# Shaping an antibody against TFB5

The binder covers two helical stretches and an adjoining loop residue of TFB5, a subunit of the general transcription and DNA repair factor IIH. The surface mixes charged and nonpolar side chains. All structures and binding effects here are computed, and however reasonable they look, none has been measured.

Target sequence: MPKAVKGALLQCDPPQMAMVRKIDRETNNAYIIEEIDDHTCLVKENKVEEIKAKVKELMDAAMGVDDEDNDDKDSDLD

Starting antibody Fv: VH: EVQLLESGGGVVQPGGSLRLSCAASGFTFSRFMMNWVRQAPGRGLEWVSAISGRGTFTYYADSVKGRFTISRDNSKNTLYLQMNSLRAEDTAVYYCAKTALVEVGGNFELFIEYWGQGTLVTVSS VL: DIVMTQSPLSLPVTPGEPASISCRSSQSLQLIEGYSALDWYLQKPGQSPQLLIYLASNRASGVPDRFSGSGSGTDFTLKISRVEAEDVGVYYCMQNYQYPLTFGQGTRLEIK

Here is the predicted structure of the unmutated complex.
């Protein structure tokens, strides 16, 4: 009996796909349901925003882009 | 060029708290994942915690989860470790460590590249 | 957790002779592209650790070419072709395959 697997498709260029795979590996497969093709990955529906944020941080680090820092926006300022 | 300087270590009783700081310079601090690694006197290395460049994602060893909190202030180029409910087994030199990001064979990989001098935390009654 | 096991734990070496340190992981550290997530560190007496080798076989900047790393999967080796006095210290392997990051127990290299 086939089973439906709920997820969201994430469109990735090759560097983004490499980062998605790395993040998934590091977390003991917390994100990827299935790699569909070289530019498309099916990820767990409730993890989509999390993995997009992790990929963005890695892309920014790899490209030398500094984001405006709002790591913890409360009272960590000394 | 890369410099990491830990501070805030000291002697504390079991159940006590300490906050460690690590002042960073010589690189764009907000780009890089940072780590705490500790070494009990005469013992080996134990990874404690990591935090992403923006501070959004944190990771902890099971031995410290729920008791320690890693954080960073990118405007001050400073990494922190808040240590609560300290135990004798937490006695160690605590190192601040910078992660590098490299591209190898079309993949991106991380590894700990630079280490600070360490700060000693002693938990004894 | 991935357990890292080093051998030997103590390694006395005559200066000028080769040295070899083994590191074994409890599961494969092989990455998708055939690289392994295994790094080597040296802690000289009284100093912080310093990176020697990353991704099993890549020498870090400034590391002499007498140091080399090899291996894949679960079995890795660090070799020093001719040991010098400055090489004394404790050598650690570490896996960076998944959290939590874990180290081997360390190998103390000493001059006989």
């Amino acid at each position: 009996m086939p089973k439906a697997v709920k997820g969201a498709l994430l469109q990735c260029d090759p560097p983004q796909m490499a980062m998605v795979r790395k993040i998934d590996r590091e977390t003991n497969n917390a994100y990827i349901i299935e790699e569909i093709d070289d530019h498309t990955c099916l990820v767990k529906e409730n993890k989509v925003e999390e993995i997009k944020a992790k990929v963005k941080e890695l892309m920014d680090a790899a490209m030398g882009v500094d984001d405006e820092d709002n790591d913890d926006k409360d009272s960590d300022l000394d | 060029e890369v410099q990491l300087l830990e501070s805030g270590g000291g002697v504390v009783q079991p159940g006590g708290s300490l906050r460690l700081s690590c002042a960073a310079s010589g690189f764009t601090f907000s780009r890089f994942m940072m780590n705490w690694v500790r070494q009990a006197p005469g013992r080996g290395l134990e990874w404690v915690s990591a935090i992403s460049g923006r501070g959004t994602f944190t990771y902890y060893a099971d031995s410290v989860k729920g008791r320690f909190t890693i954080s960073r202030d990118n405007s001050k180029n400073t990494l922190y470790l808040q240590m609560n409910s300290l135990r004798a087994e937490d006695t160690a030199v605590y190192y601040c460590a910078k992660t590098a990001l490299v591209e190898v064979g079309g993949n991106f990989e991380l590894f700990i590249e630079y280490w600070g001098q360490g700060t000693l935390v002693t938990v004894s009654s | 957790d991935i357990v890292m096991t080093q051998s030997p734990l103590s390694l006395p070496v005559t200066p000028g002779e080769p040295a070899s340190i083994s590191c074994r992981s409890s599961q494969s550290l092989q990455l998708i592209e055939g690289y392994s997530a295994l790094d080597w560190y040296l802690q000289k007496p009284g100093q912080s650790p310093q990176l020697l080798i990353y991704l099993a076989s890549n020498r870090a900047s400034g590391v002499p070419d007498r140091f080399s790393g090899s291996g894949s999967g679960t079995d890795f080796t660090l070799k020093i072709s001719r040991v010098e006095a400055e090489d004394v210290g404790v050598y650690y392997c570490m896996q960076n395959y998944q959290y939590p990051l874990t180290f081997g127990q360390g190998t103390r290299l000493e001059i006989k």

H: marks the heavy chain and L: the light chain, while unprefixed residues belong to the target. Numbering is sequential along each chain. Each candidate is made from, and compared with, the template, the best design so far.

## 1. H:E103R + L:Y99W

H:E103, in CDR-H3, has no lasting target contact. L:Y99, in CDR-L3, rests against E26 and shares a backbone hydrogen bond with it.

The pair is expected to enhance affinity and becomes the template. In an adjusted pose, H:R103 meets D66 and D67, while L:W99 keeps both E26 contacts. A positive charge plausibly suits the target's acidic tail better, though either mutation could be responsible.

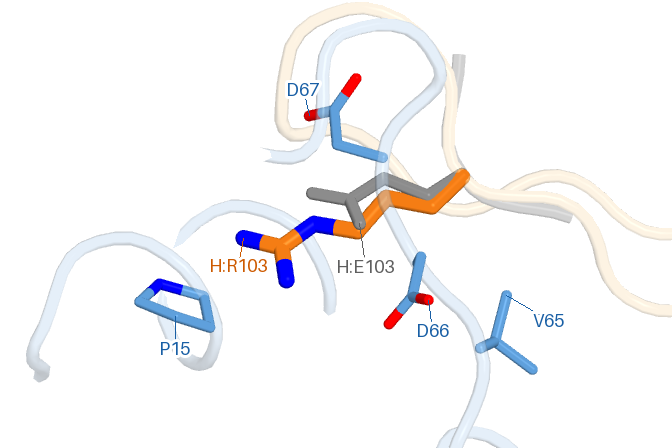
H:E103R near D66 and D67, with the old binder laid onto the new pose (old side chain gray, new orange, target residues blue). The close-ups each come from a single predicted structure, whose polar contacts are dashed; the text counts only contacts that most of the models share.

## 2. H:F57L

H:F57, in CDR-H2, lies against A53, K54 and E57.

Computed binding goes down sharply, so the template stays. The model cannot place this candidate reliably. Leucine is also hydrophobic, which suggests that this helix needs the breadth and flatness of the phenyl ring.

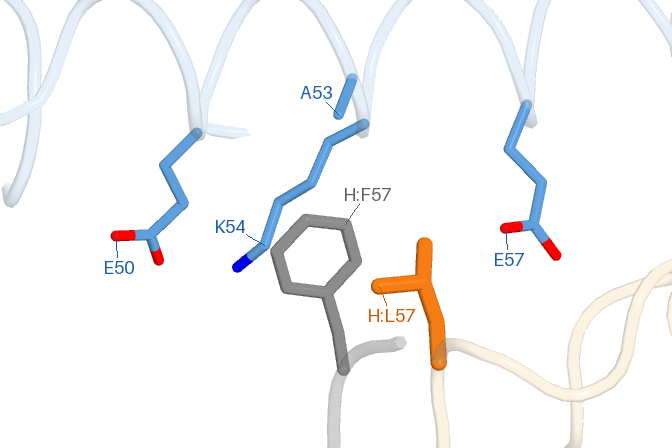
H:F57L beside E50, A53, K54 and E57.

## 3. H:A100K + H:V104Y + L:Y97F

In CDR-H3, H:A100 makes no regular contact and H:V104 only grazes D67 and E68. L:Y97 leans on R25 and hydrogen-bonds to it through the backbone.

This candidate ranks better, and all three mutations carry forward. L:F97 preserves both R25 contacts, so the hydroxyl appears dispensable. Neither new heavy-chain residue settles against the target. The binder repositions, but its contacts do not explain the gain.

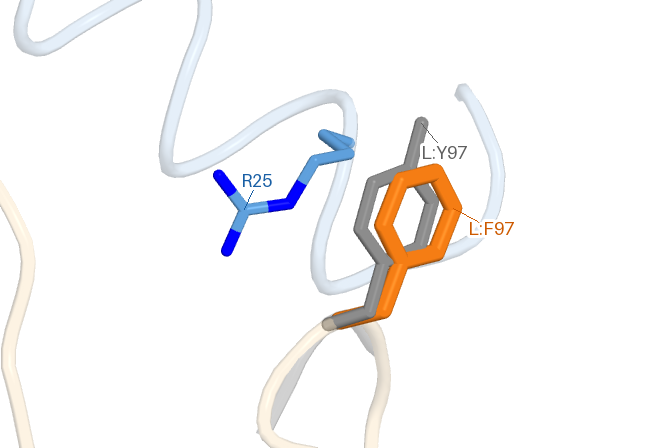
L:Y97F next to R25.

## 4. L:N96S

L:N96, in CDR-L3, forms a backbone hydrogen bond to R25.

With serine, the antibody is less likely to bind, by the model, and the mutation is dropped. The bond survives, leaving no obvious cause at the interface. Asparagine may help support the loop's shape.

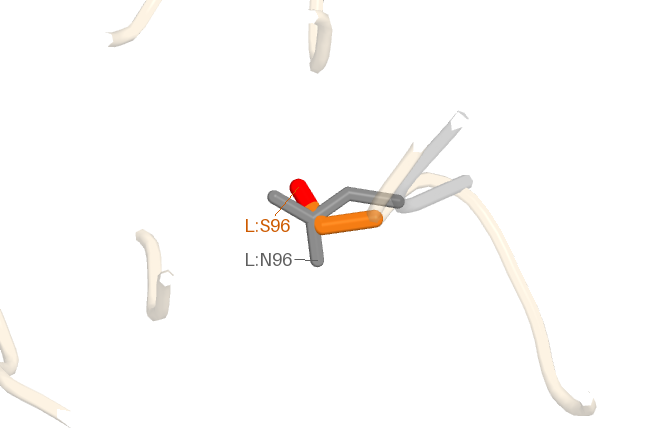
L:N96S, with no target residue near enough to be drawn.

## 5. H:R54K + H:F57L + H:E109L

H:R54 forms a salt bridge with D60, contacts E57 and sits near the like-charged K56. H:F57 covers E50, A53 and K54. H:E109 pairs with K22 and R25, close to the acidic E26.

The combination ranks far worse and is discarded. No trustworthy pose emerges. H:F57L was very damaging alone, so little can be learned about its companions.

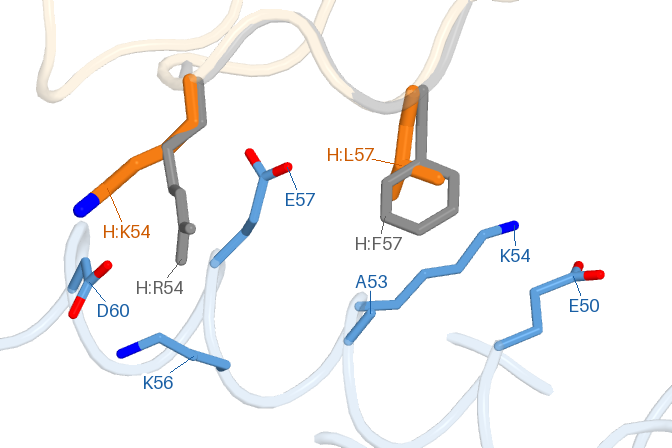
H:R54K and H:F57L near K54, E57 and D60, with the candidate laid onto the template's pose.

## 6. H:L110D

H:L110, in CDR-H3, makes nonpolar contact with K22.

Computed binding goes up, giving a new template. H:D110 forms a salt bridge with K22, although it also lies near E26. Pairing with the lysine's charge apparently outweighs both that repulsion and the loss of leucine's packing.

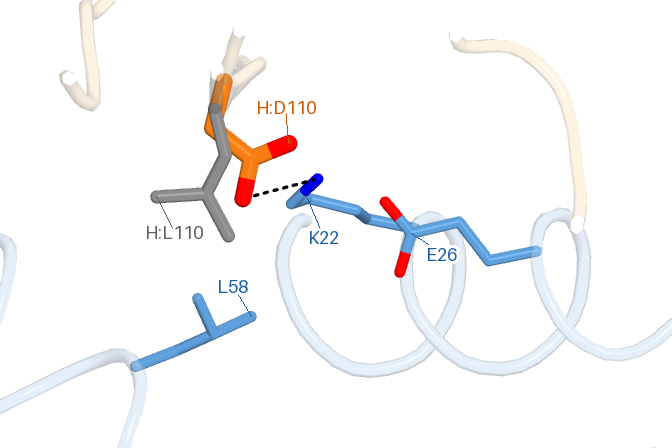
H:L110D with K22, E26 and L58.

## 7. H:L101F + H:G106N + L:N96S

In CDR-H3, H:L101 sits against A61 and A62, and H:G106 brushes A18. L:N96 has its backbone bond to R25.

Predicted affinity is essentially unchanged, and the template stands. As the binder resettles, H:F101 additionally reaches L58, H:N106 meets P14 and P15, and L:S96 retains the bond. The added packing may offset the cost that serine showed alone.

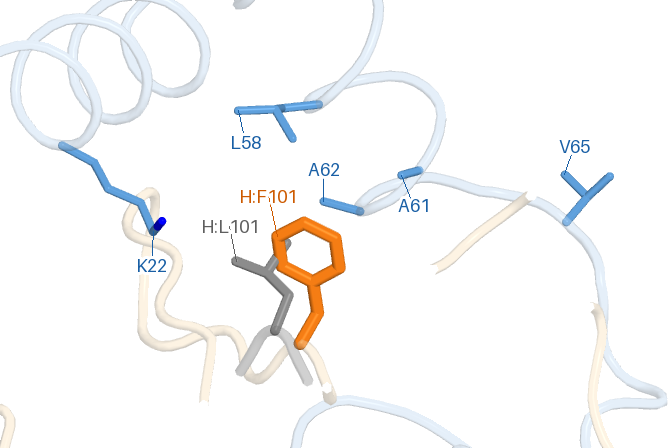
H:L101F among L58, A61, A62 and V65.

## 8. L:Q98R

L:Q98, in CDR-L3, lies alongside E26.

The candidate ranks about level and is not kept. In a somewhat different pose, L:R98 still touches E26 and adds packing and a hydrogen bond with N28. The cost of immobilizing and dehydrating a long side chain may cancel the benefit.

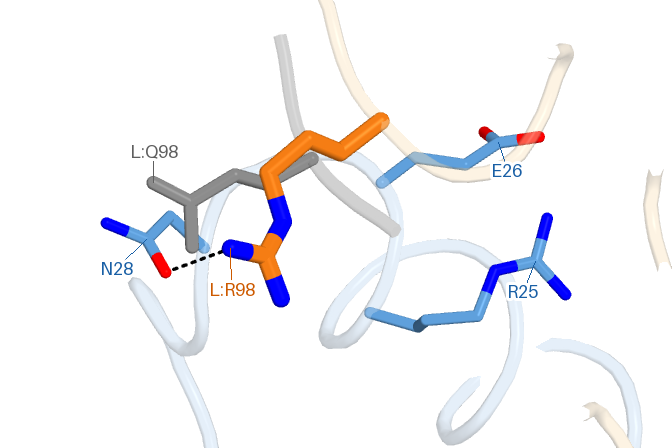
L:Q98R with R25, E26 and N28.

## 9. H:G105R + L:A37I

Neither H:G105 in CDR-H3 nor L:A37 in CDR-L1 consistently touches the target.

Computed binding holds steady, as does the template. H:R105 gains a backbone hydrogen bond to D69, and L:I37 just reaches R25. However, L:L31 and L:N96 lose their R25 contacts, so gains and losses may balance.

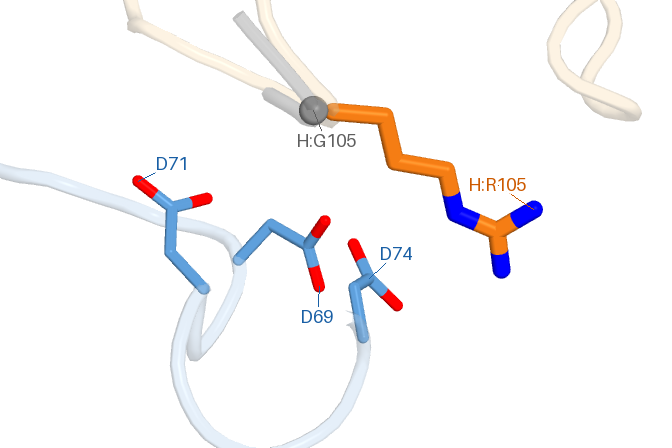
H:G105R near D69, D71 and D74, with the old binder laid onto the new pose.

## 10. H:T28N + H:G55T + H:E109Y

H:T28, in CDR-H1, has no stable contact, and H:G55 skims E57. H:E109 now forms a salt bridge only with R25, still near E26.

By the model, this candidate is about as likely to bind, and it is set aside. The binder shifts, with H:N28, H:T55 and H:Y109 only glancing off D69, E57 and K22, respectively. Removing the glutamate loses both an attraction and a repulsion, which may roughly cancel.

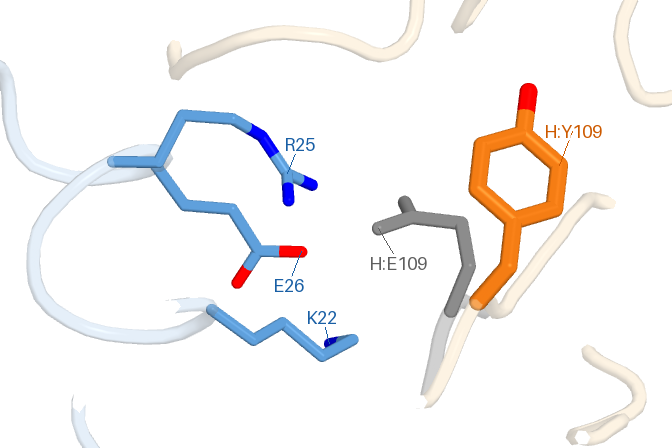
H:E109Y near K22, R25 and E26.

## 11. H:F27K + H:F57H + L:L31S

H:F27, in CDR-H1, makes no persistent contact. H:F57 spans E50, A53 and K54, while L:L31 in CDR-L1 presses against R25.

These mutations are expected to reduce affinity and are not retained. H:K27 finds no partner. H:H57 keeps K54 and hydrogen-bonds to E57 but gives up E50 and A53, and L:S31 hardly reaches R25. Reduced nonpolar coverage is a plausible cause, though no single mutation can be blamed.

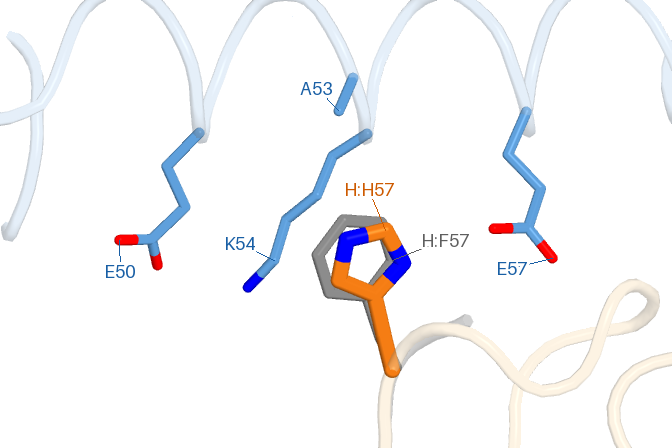
H:F57H beside E50, A53, K54 and E57.

## 12. H:F32W + H:G55H + H:L101I

H:F32, in CDR-H1, does not engage the target regularly. H:G55 skims E57, and H:L101 covers A61 and A62.

The ranking scarcely moves, so the template remains. H:I101 adds M19, while H:W32 and H:H55 lightly touch A61 and E57, respectively. H:F57 exchanges E50 and A53 for L58 as the pose changes. Packing seems redistributed more than improved.

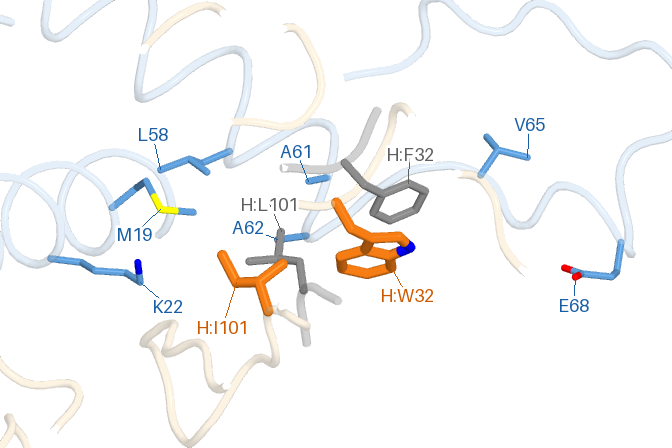
H:L101I and H:F32W near M19, L58, A61 and A62.

## 13. L:A37I

L:A37 has no sustained contact with the target.

On its own, this mutation leaves computed binding much the same and is not adopted. L:I37 grazes R25, H:L101 picks up L58, and H:E109 is no longer close to E26. These adjustments are apparently too small to matter.

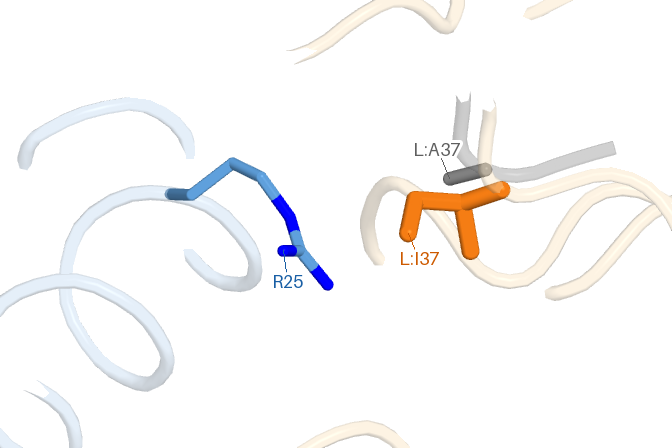
L:A37I near R25.

## 14. H:R31Y + H:Y59E + L:F97I

H:R31, in CDR-H1, touches G64, and H:Y59 in CDR-H2 hydrogen-bonds to K54. L:F97 holds R25 through packing and a backbone bond.

The trio is expected to reduce affinity greatly and is abandoned. Its placement is too uncertain to assign contacts. Glutamate could pair with K54 but might be repelled by E50 and E57, and isoleucine offers R25 no ring. These possibilities cannot be separated.

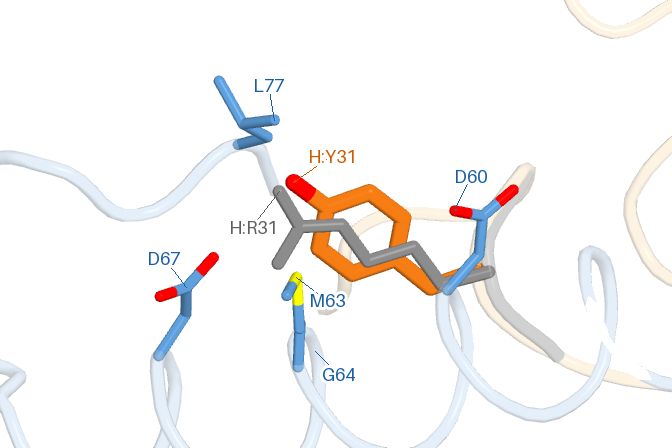
H:R31Y near D60, M63, G64 and D67, with the candidate laid onto the template's pose.

## 15. H:E109P + L:L31F

Both original residues engage R25, H:E109 through a salt bridge and L:L31 through packing.

Computed binding goes down, leaving the template in place. L:F31 still meets R25, but H:P109 only brushes K22. The binder moves, gaining a salt bridge from H:K100 to D69 and losing the L:N96 bond to R25. Since candidate 10 tolerated losing the glutamate, proline's rigidity or the bulkier L:F31 may be the cause.

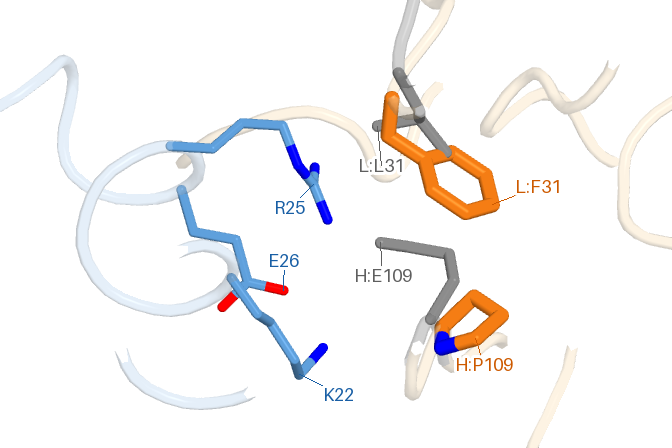
H:E109P and L:L31F around K22, R25 and E26.

## 16. H:F57W + H:F108Q

H:F57 rests on E50, A53 and K54. H:F108, in CDR-H3, covers the nonpolar patch of P15, A18, M19 and A62.

This candidate is far less likely to bind, by the model, and is not carried forward. It yields no dependable pose. Tryptophan may be too large for its site, glutamine too polar for the patch, or both.

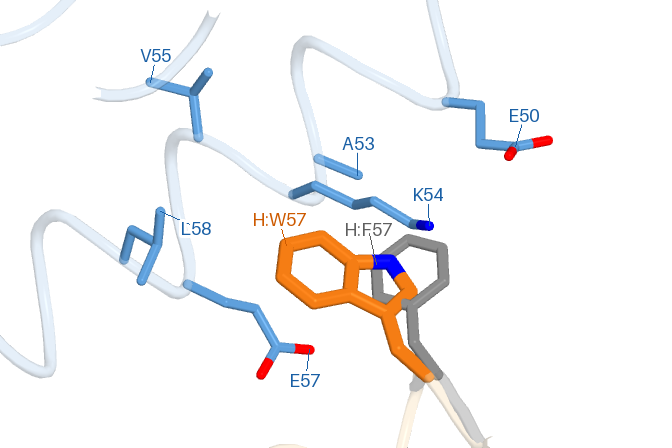
H:F57W near A53, K54, E57 and L58, with the candidate laid onto the template's pose.

## The resulting design

Candidate 6 is the best overall, ranking far better than the start, with a confidently predicted interface. It carries H:A100K + H:E103R + H:V104Y + H:L110D + L:Y97F + L:Y99W.

Final sequences: VH: EVQLLESGGGVVQPGGSLRLSCAASGFTFSRFMMNWVRQAPGRGLEWVSAISGRGTFTYYADSVKGRFTISRDNSKNTLYLQMNSLRAEDTAVYYCAKTKLVRYGGNFEDFIEYWGQGTLVTVSS VL: DIVMTQSPLSLPVTPGEPASISCRSSQSLQLIEGYSALDWYLQKPGQSPQLLIYLASNRASGVPDRFSGSGSGTDFTLKISRVEAEDVGVYYCMQNFQWPLTFGQGTRLEIK

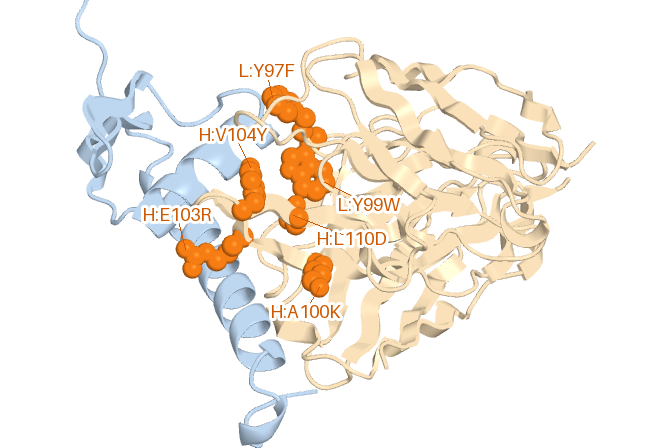
The whole final complex, with the target pale blue, the binder pale orange and the side chains that differ from the start as orange spheres.

## What this target wants

On the helix bearing K54, the predictions favor phenylalanine at H:57, since every candidate replacing it ranks worse or far worse. Around it, polar groups suit the charged surface: H:S52, H:G53 and H:T56 hydrogen-bond to E57, H:Y59 bonds to K54, and H:R54 pairs with D60.

Hydrophobic side chains fit at H:101, over A61 and A62, and at H:108, over the M19 patch. The former appears tolerant of different shapes.

On the other helix, the predictions favor aspartate at H:110 opposite K22, the only gain traced to a single mutation. R25 and E26 are held by packing from L:L31 and the rings at L:97 and L:99, together with CDR-L3 backbone bonds. Asparagine is preferred to serine at L:96.

The predictions argue against leucine at H:57 and, less conclusively, against polar replacements at the nonpolar contacts or proline at H:109. They give little reason to pursue peripheral contacts, such as those to N28 or D69, that leave computed binding unchanged.